Scientist: The target is a PadR family transcriptional regulator from Bacillales.

Target sequence: MDVKTIILGFLSYGEMSGYDIKQAFTNSIGSFYDASFGAIYPALRKLEEEGFVTKQEIIQSGKPNKILYRITEAGKQSFRQEIQTPILPPVLRSDMLVKIFFGKSRTIDEQKDLLEGCLDTQRQLLQQSKASYKKLEMNFDEYQRFCWEYTIHQLESTISFMEQKMTSLLKQPAYSV

Starting minibinder: MSRLRQLALFIFMNAVLSNDKDRLEDAAERLKSILKDNPGKLSDEDKKAIEDMIKELEEEIAQ

Predicted starting complex, target first:
């Protein structure tokens, strides 16, 4: 699914501003689907041109006008059709794994700094994900809960694997001459 | 879970994860409007869930 179709998914629940939609991306699916304002606003314009959403300007006293987007019946149908298509292969881009892959280009001290920094980042993400889950999990449906628990499980597994492998990756050079 | 409860969840989630008092206040007002403007469209269970979200938002605002 692309950015346009995911926007239709969020709007199927009700009207949202562009800011609401960006925050929904970040806060609900951001661990596995990234979208910037630079991708979201052009996608909204395209959806409106295609007749899948409408916009409504809300006049606010003492504030800039707020634009709310609403899904149309054509948009709902388009979303329902798209969720039935075959799952696309995932695209994984990991700066961490690429830097580890080229680990022979680092000294032992540089590699230690990389691995410890990555591990600290993963631990912070895990702590944040668990805290958010605790605040929100009573309100998730079973599929939303699955995706959050999946994310936490992946973070835990990544941390465990890195902790297990760090000693072997940080071996002191064998030295003879 | 109704469509309106799902909308309420995203409003609630976006507010509580923002750590921004103005956004917490806006979210509380939006959730109250959902309850007021949609009589007969929410089960008792969904109404209770949205009311609990409002209560939590108001508690966070008071901190």
């Amino acid at each position: 699914m692309d950015v346009k179709t995911i926007i239709l998914g969020f709007l199927s629940y009700g009207e949202m501003s562009g800011y609401d939609i960006k925050q929904a991306f970040t806060n609900s699916i951001g661990s596995f689907y990234d979208a910037s304002f630079g991708a979201i606003y052009p996608a909204l314009r395209k959806l409106e041109e295609e007749g899948f959403v409408t916009k409504q300007e809300i006049i606010q006293s003492g504030k800039p006008n707020k634009i709310l987007y609403r899904i149309t019946e054509a948009g709902k149908q388009s979303f329902r059709q798209e969720i039935q298509t075959p799952i696309l292969p995932p695209v994984l881009r990991s700066d961490m794994l690429v830097k580890i892959f080229f680990g022979k280009s680092r000294t032992i001290d540089e590699q230690k700094d990389l691995l410890e920094g990555c591990l600290d980042t993963q631990r912070q993400l895990l702590q944040q994900s668990k805290a958010s889950y605790k605040k929100l999990e009573m309100n998730f449906d079973e599929y939303q809960r699955f995706c959050w628990e999946y994310t936490i499980h992946q973070l835990e597994s990544t941390i465990s694997f890195m902790e297990q492998k760090m000693t072997s990756l940080l071996k002191q050079p064998a030295y003879s001459v | 879970m109704s469509r309106l409860r799902q909308l309420a969840l995203f409003i609630f989630m976006n507010a509580v994860l923002s750590n921004d008092k103005d956004r917490l206040e806006d979210a509380a007002e939006r959730l109250k409007s959902i309850l007021k403007d949609n009589p007969g469209k929410l089960s008792d269970e969904d109404k209770k869930a949205i009311e609990d979200m409002i209560k939590e938002l108001e508690e966070e605002i008071a901190q």

All structures and binding outcomes here are computed predictions, not measurements.

What happens when the binder takes L9M, M13I and R30K?

Colleague: In the binder's helix 1, Leu9 touches target Asn139 and Phe140, and Met13 touches target Asn27, Ser28 and Leu136. In helix 2, Arg30 forms a salt bridge with target Asp20. The variant is predicted to bind worse. Met9 keeps its partners, Ile13 trades Ser28 for Phe140, and Lys30 loses the bridge. That loss may outweigh new contacts with target Lys135, though no mutation is isolated.

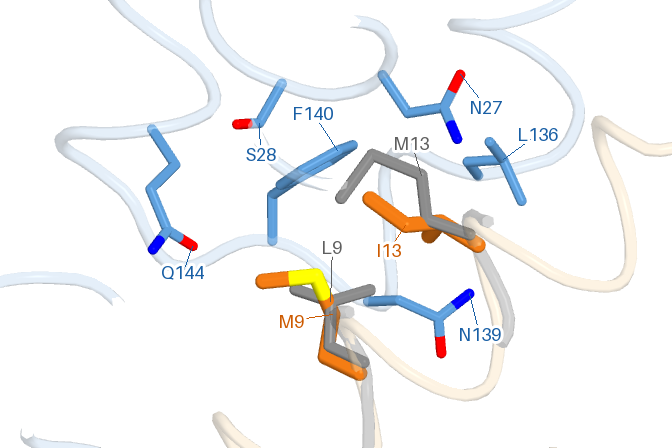
M13I and L9M near target Asn27, Leu136 and Phe140, with old side chains gray, new ones orange and target residues blue. The close-ups each come from a single predicted structure, whose polar contacts are dashed; the description keeps to bonds found in a majority of the models.

Scientist: What about Q6D, in helix 1?

Colleague: Gln6 rests against target Tyr13 and hydrogen-bonds to target Asp141 and Gln144. The predicted loss is large. Asp6 keeps Tyr13 but loses both bonds, and its negative charge probably repels Asp141.

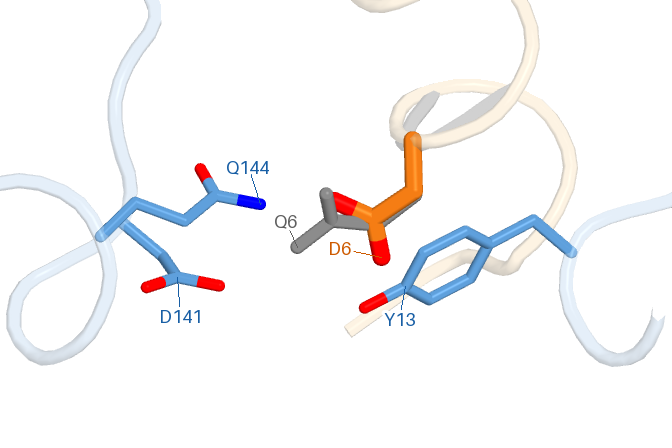
Q6D beside target Tyr13, Asp141 and Gln144.

Scientist: And Q6W, replacing the same hydrogen-bonding glutamine?

Colleague: The modelled interface deteriorates sharply, and the binder cannot be placed reliably. Tryptophan may be too bulky here.

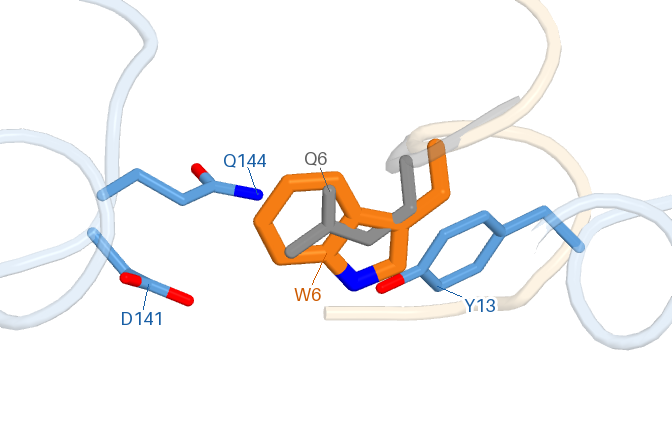
Q6W with target Tyr13, Asp141 and Gln144.

Scientist: How do F10S, L17E and E60Q fare together?

Colleague: In helix 1, binder Phe10 nestles among target Phe10, Tyr13, Met16, Ala24 and Ser28, while Leu17 meets target Asn27, Ser132 and Leu136. Glu60, in helix 3, has no lasting partner. This is expected to reduce affinity greatly. No dependable pose emerges, but removing two hydrophobic side chains from the interface is a plausible cause.

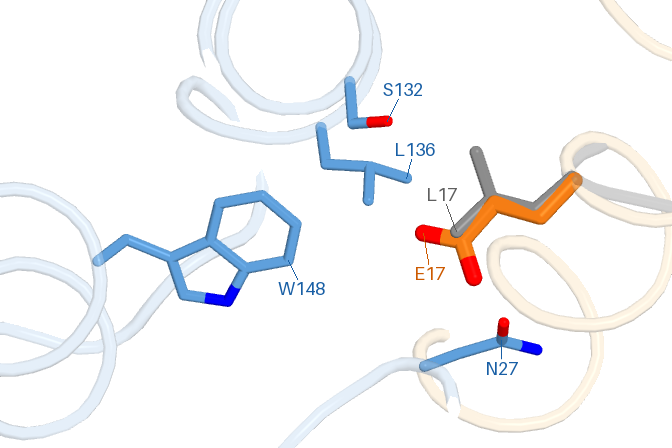
L17E overlaid on the reference pose, near target Asn27, Ser132 and Leu136.

Scientist: What does M13F do?

Colleague: It replaces the methionine lying against target Asn27, Ser28 and Leu136, and is predicted to bind far worse. The new contacts are uncertain, but a rigid ring may not fit where a flexible chain does.

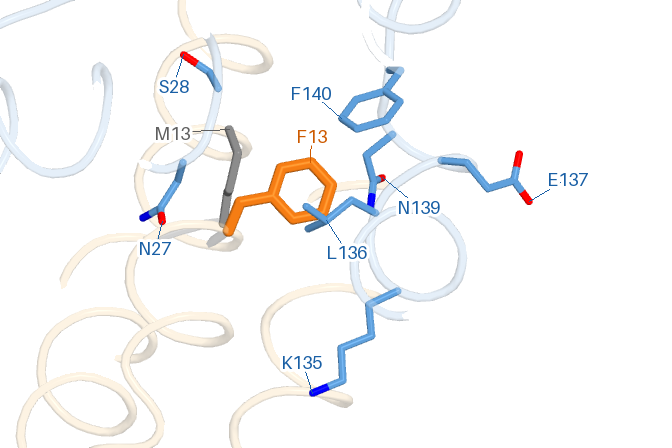
M13F overlaid on the reference pose, near target Asn27, Ser28 and Leu136.

Scientist: And Q6V, where glutamine reaches target Asp141 and Gln144?

Colleague: That brings a large predicted loss. Val6 touches only target Tyr13. It is uncharged, so insufficient reach and the missing hydrogen bonds seem costly even without repulsion.

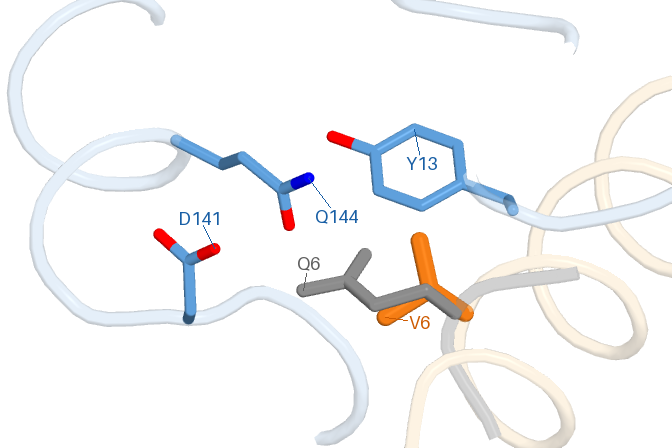
Q6V near target Tyr13, Asp141 and Gln144.

Scientist: What about M53E, in helix 3?

Colleague: Met53 leans on target Asn139. The modelled interface deteriorates. Yet Glu53 hydrogen-bonds to Asn139, and the binder gains contacts with target Phe140 and Lys135, so the contacts don't explain the result.

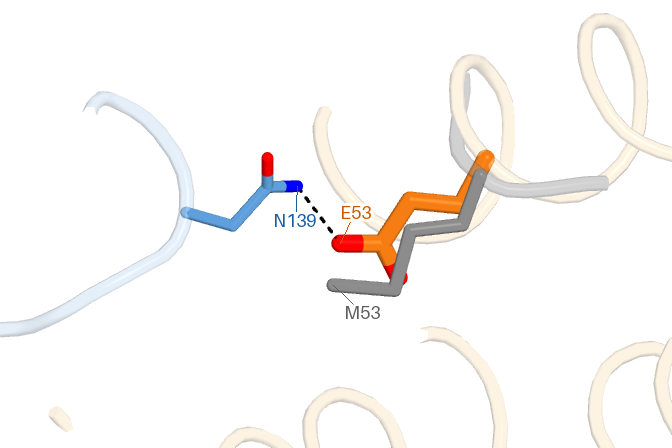
M53E beside target Asn139.

Scientist: And R23P, in helix 2?

Colleague: Arg23 lies against target Tyr19 and hydrogen-bonds to it. The mutation is expected to reduce affinity. Pro23 has no lasting partner, and binder Gln6 and Phe10 lose target Asp141 and Ala24, respectively. Lacking a backbone amide hydrogen, proline may also disturb the helix.

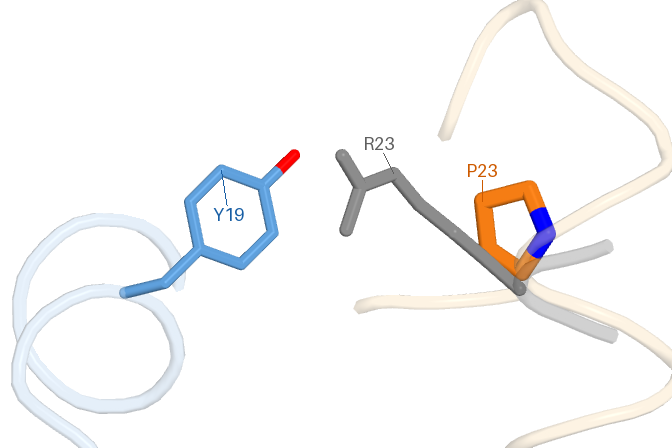
R23P beside target Tyr19.

Scientist: What comes of L17F, R23A and R30M?

Colleague: Leu17 touches target Asn27, Ser132 and Leu136, while the arginines hold target Tyr19 and Asp20. The predicted loss is severe, with no trustworthy placement. Crowding at position 17 or the removal of both polar anchors could be responsible.

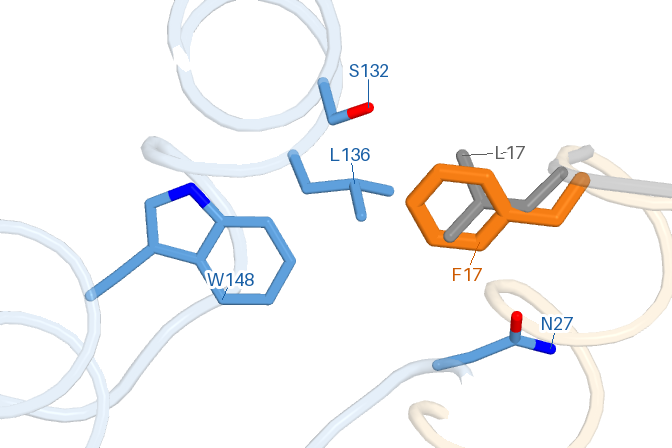
L17F among target Asn27, Ser132, Leu136 and Trp148.

Scientist: How about N14Y, in helix 1?

Colleague: Asn14 hydrogen-bonds to target Asn27 and the backbone of target Asp20, and touches target Gln23. The variant is predicted to bind much worse. Its pose is unresolved, but tyrosine probably cannot reproduce the small amide's bonding geometry.

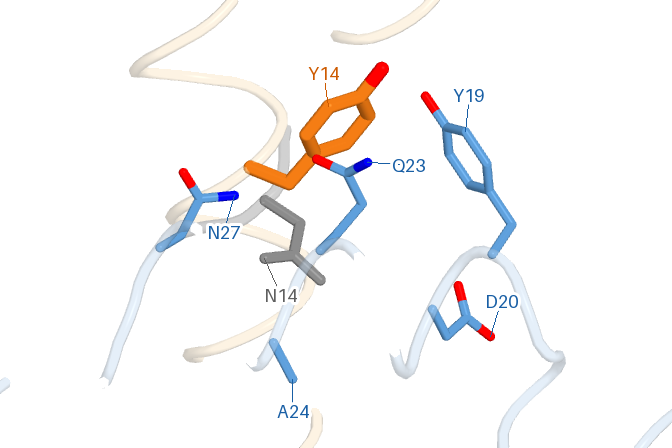
N14Y near target Asp20, Gln23 and Asn27.

Scientist: And L17K, at the leucine touching target Asn27, Ser132 and Leu136?

Colleague: The modelled interface deteriorates greatly. Lys17 retains only Asn27, suggesting that a charged side chain is a poor partner for the nonpolar Leu136.

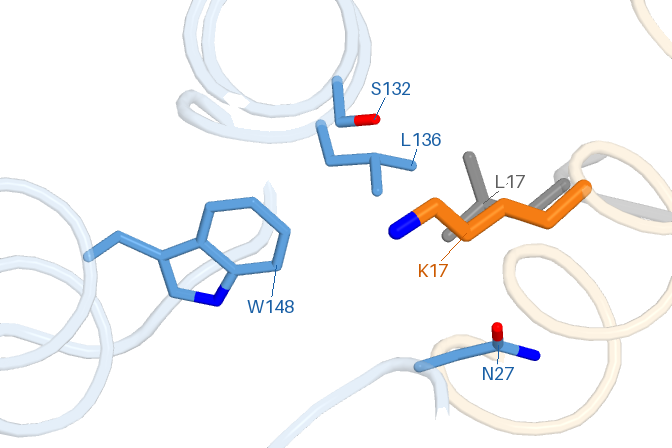
L17K with target Asn27, Ser132 and Leu136.

Scientist: What about N14H, where asparagine links target Asp20 and Asn27?

Colleague: It is expected to reduce affinity sharply. His14 hydrogen-bonds to target Tyr19 and Gln23 instead, while binder Gln6, Leu7 and Phe10 lose contacts. The ring may shift helix 1, so the new bonds apparently cannot replace the old.

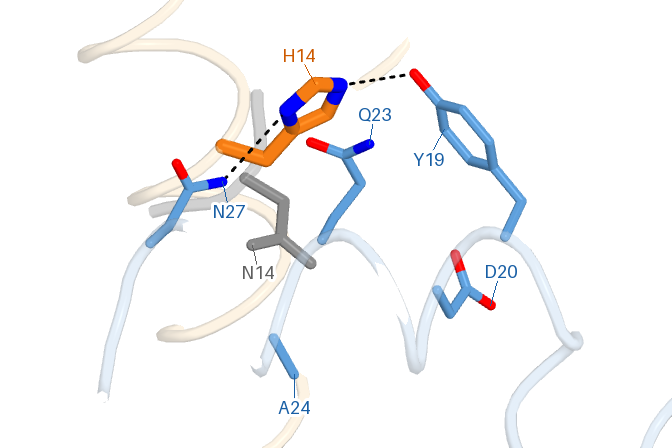
N14H among target Tyr19, Asp20, Gln23 and Asn27.

Scientist: How do R5E, L9F and R23K fare?

Colleague: Arg5, in helix 1, grazes target Met138 and Asn139. Leu9 meets target Asn139 and Phe140, and Arg23 holds target Tyr19. The predicted loss is large. Without a reliable pose, the contacts cannot show which mutation matters. The starting design remains the reference.

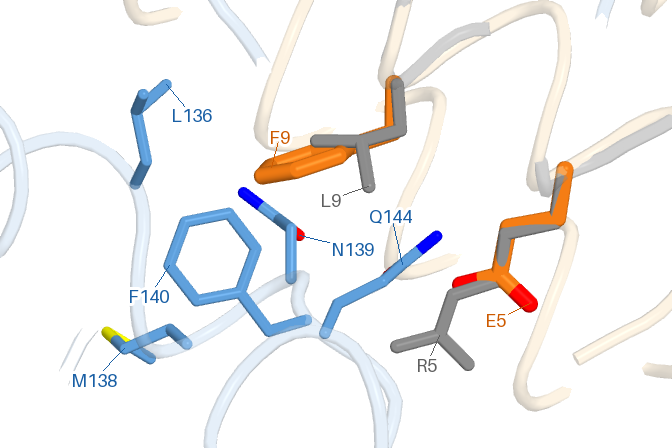
L9F and R5E overlaid on the reference pose, near target Met138, Asn139 and Phe140.

Scientist: And L9F alone, at that leucine beside target Asn139 and Phe140?

Colleague: The modelled interface improves, and this becomes the reference. Phe9 keeps both partners and adds target Leu136, probably covering more hydrophobic surface, although binder Gln6 loses its bond to target Asp141. The previous loss therefore seems to involve R5E, R23K or both.

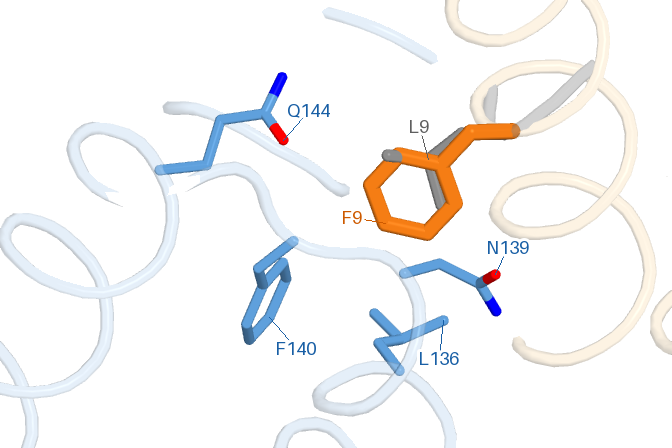
L9F against target Leu136, Asn139 and Phe140.

Scientist: With Phe9 carried forward, what do N14Y, V16E and M53K do?

Colleague: Asn14 bonds to target Asp20 and Asn27, nearby Val16 brushes target Lys135 and Leu136, and Met53 touches target Asn139. The variant is predicted to bind far worse and has no clear pose. N14Y could suffice, given its effect alone.

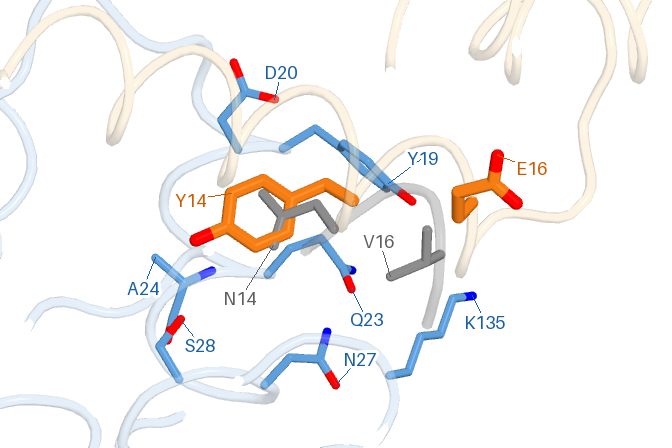
N14Y and V16E with target Asp20, Asn27 and Lys135.

Scientist: What about L4A, Q6M and L7H, all in helix 1?

Colleague: Leu4 skims target Tyr13, Gln6 meets target Tyr13 and Gln144, and Leu7 covers target Tyr13, Gly14 and Met16. Predicted binding is essentially unchanged, so the reference stays. Ala4 has no lasting partner, and Met6 keeps both neighbors without hydrogen bonding. His7 trades Met16 for target Glu15, bonding to its backbone. Gains and losses may cancel.

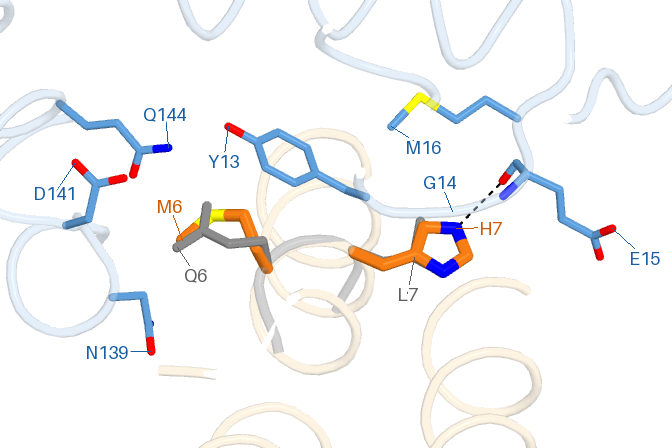
L7H and Q6M near target Tyr13, Glu15 and Gln144.

Scientist: And M1R, Q6Y and L7H?

Colleague: Met1, in the binder's opening loop, touches target Asp141, while Gln6 and Leu7 have the partners just described. The combination is expected to enhance affinity and becomes the reference. Arg1 adds hydrogen bonds to the backbone of target Asn139 and Phe140. Tyr6 lies against target Tyr13 and bonds to Asp141, and His7 bonds to the backbone of target Glu15. These links plausibly secure this end of the binder, but no single mutation can take the credit.

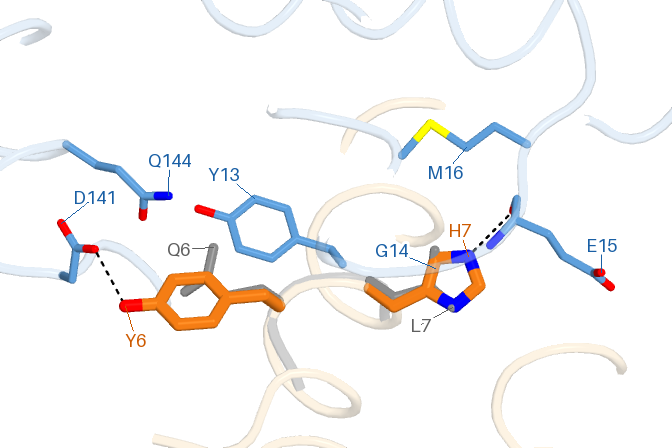
L7H and Q6Y near target Tyr13, Glu15 and Asp141.

Scientist: From there, what about R1E, Y6W and R23F?

Colleague: Arg1 bonds to target Asn139 and Phe140, Tyr6 to target Asp141, and Arg23 to target Tyr19. The modelled interface deteriorates severely. Glu1 disengages, perhaps repelled by Asp141. Trp6 touches target Tyr13, Phe140 and Asp141, and Phe23 keeps Tyr19, but neither hydrogen-bonds. Ring contacts apparently cannot compensate for the lost bonds.

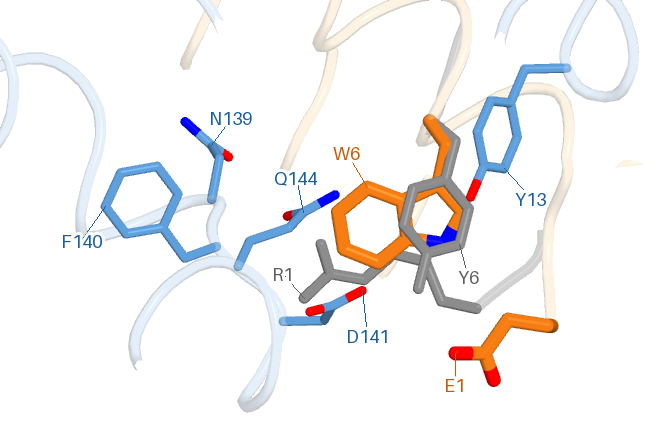
Y6W and R1E with target Tyr13, Asn139, Phe140 and Asp141.

Scientist: And Y6S, where tyrosine spans target Tyr13 and Asp141?

Colleague: That gives a predicted loss. Ser6 keeps only Tyr13, its hydroxyl presumably too close to the backbone to reach Asp141.

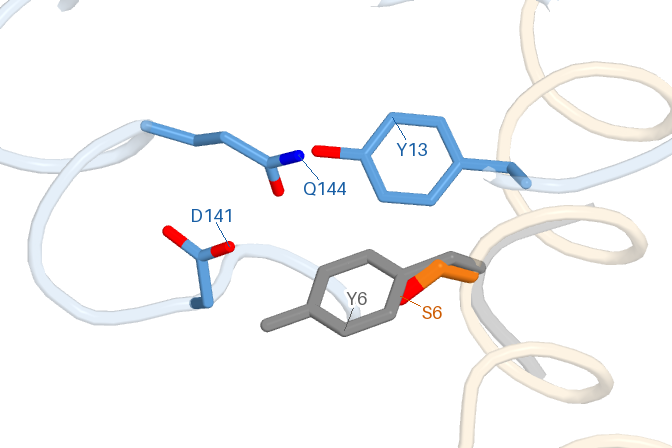
Y6S beside target Tyr13, Asp141 and Gln144.

Scientist: Which design comes out best overall?

Colleague: The one carrying M1R, Q6Y, L7H and L9F. It is predicted to bind better than the start, with a confidently modelled interface.

Final sequence: RSRLRYHAFFIFMNAVLSNDKDRLEDAAERLKSILKDNPGKLSDEDKKAIEDMIKELEEEIAQ

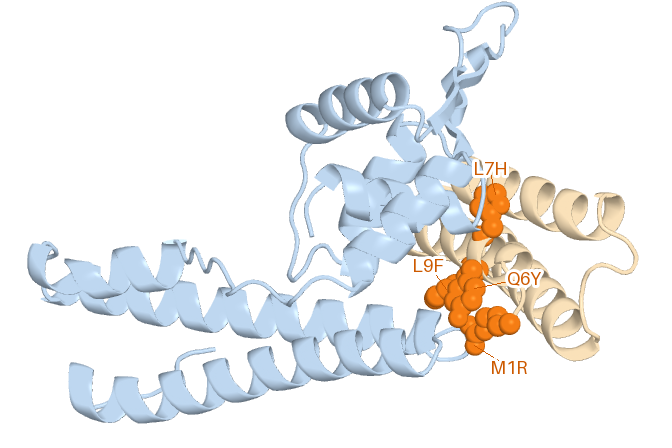
The final complex, with the target pale blue, the binder pale orange and side chains that differ from the start as orange spheres.

Scientist: So what does this target want from a binder?

Colleague: The predictions favor a hydrophobic face on helix 1: Phe9 against target Leu136 and Phe140, Phe10 against target Tyr13 and Met16, and flexible Met13 and aliphatic Leu17 beside target Asn27. Among them, position 14 favors asparagine's compact amide.

Position 6 seems to need reach from target Tyr13 to target Asp141 or Gln144, which tyrosine provides. Around this core, Arg1 and His7 bond to the target's backbone, Arg23 holds target Tyr19, Arg30 pairs with target Asp20, and Met53 rests on target Asn139. The evidence for positions 1, 7, 10 and 30 comes only from combined mutations.

The predictions disfavor short side chains or tryptophan at 6, phenylalanine at 13, rings at 14, charge at 17, proline at 23 and glutamate at 53. They favor added bulk where it extends the packing while leaving the central hydrogen bonds intact.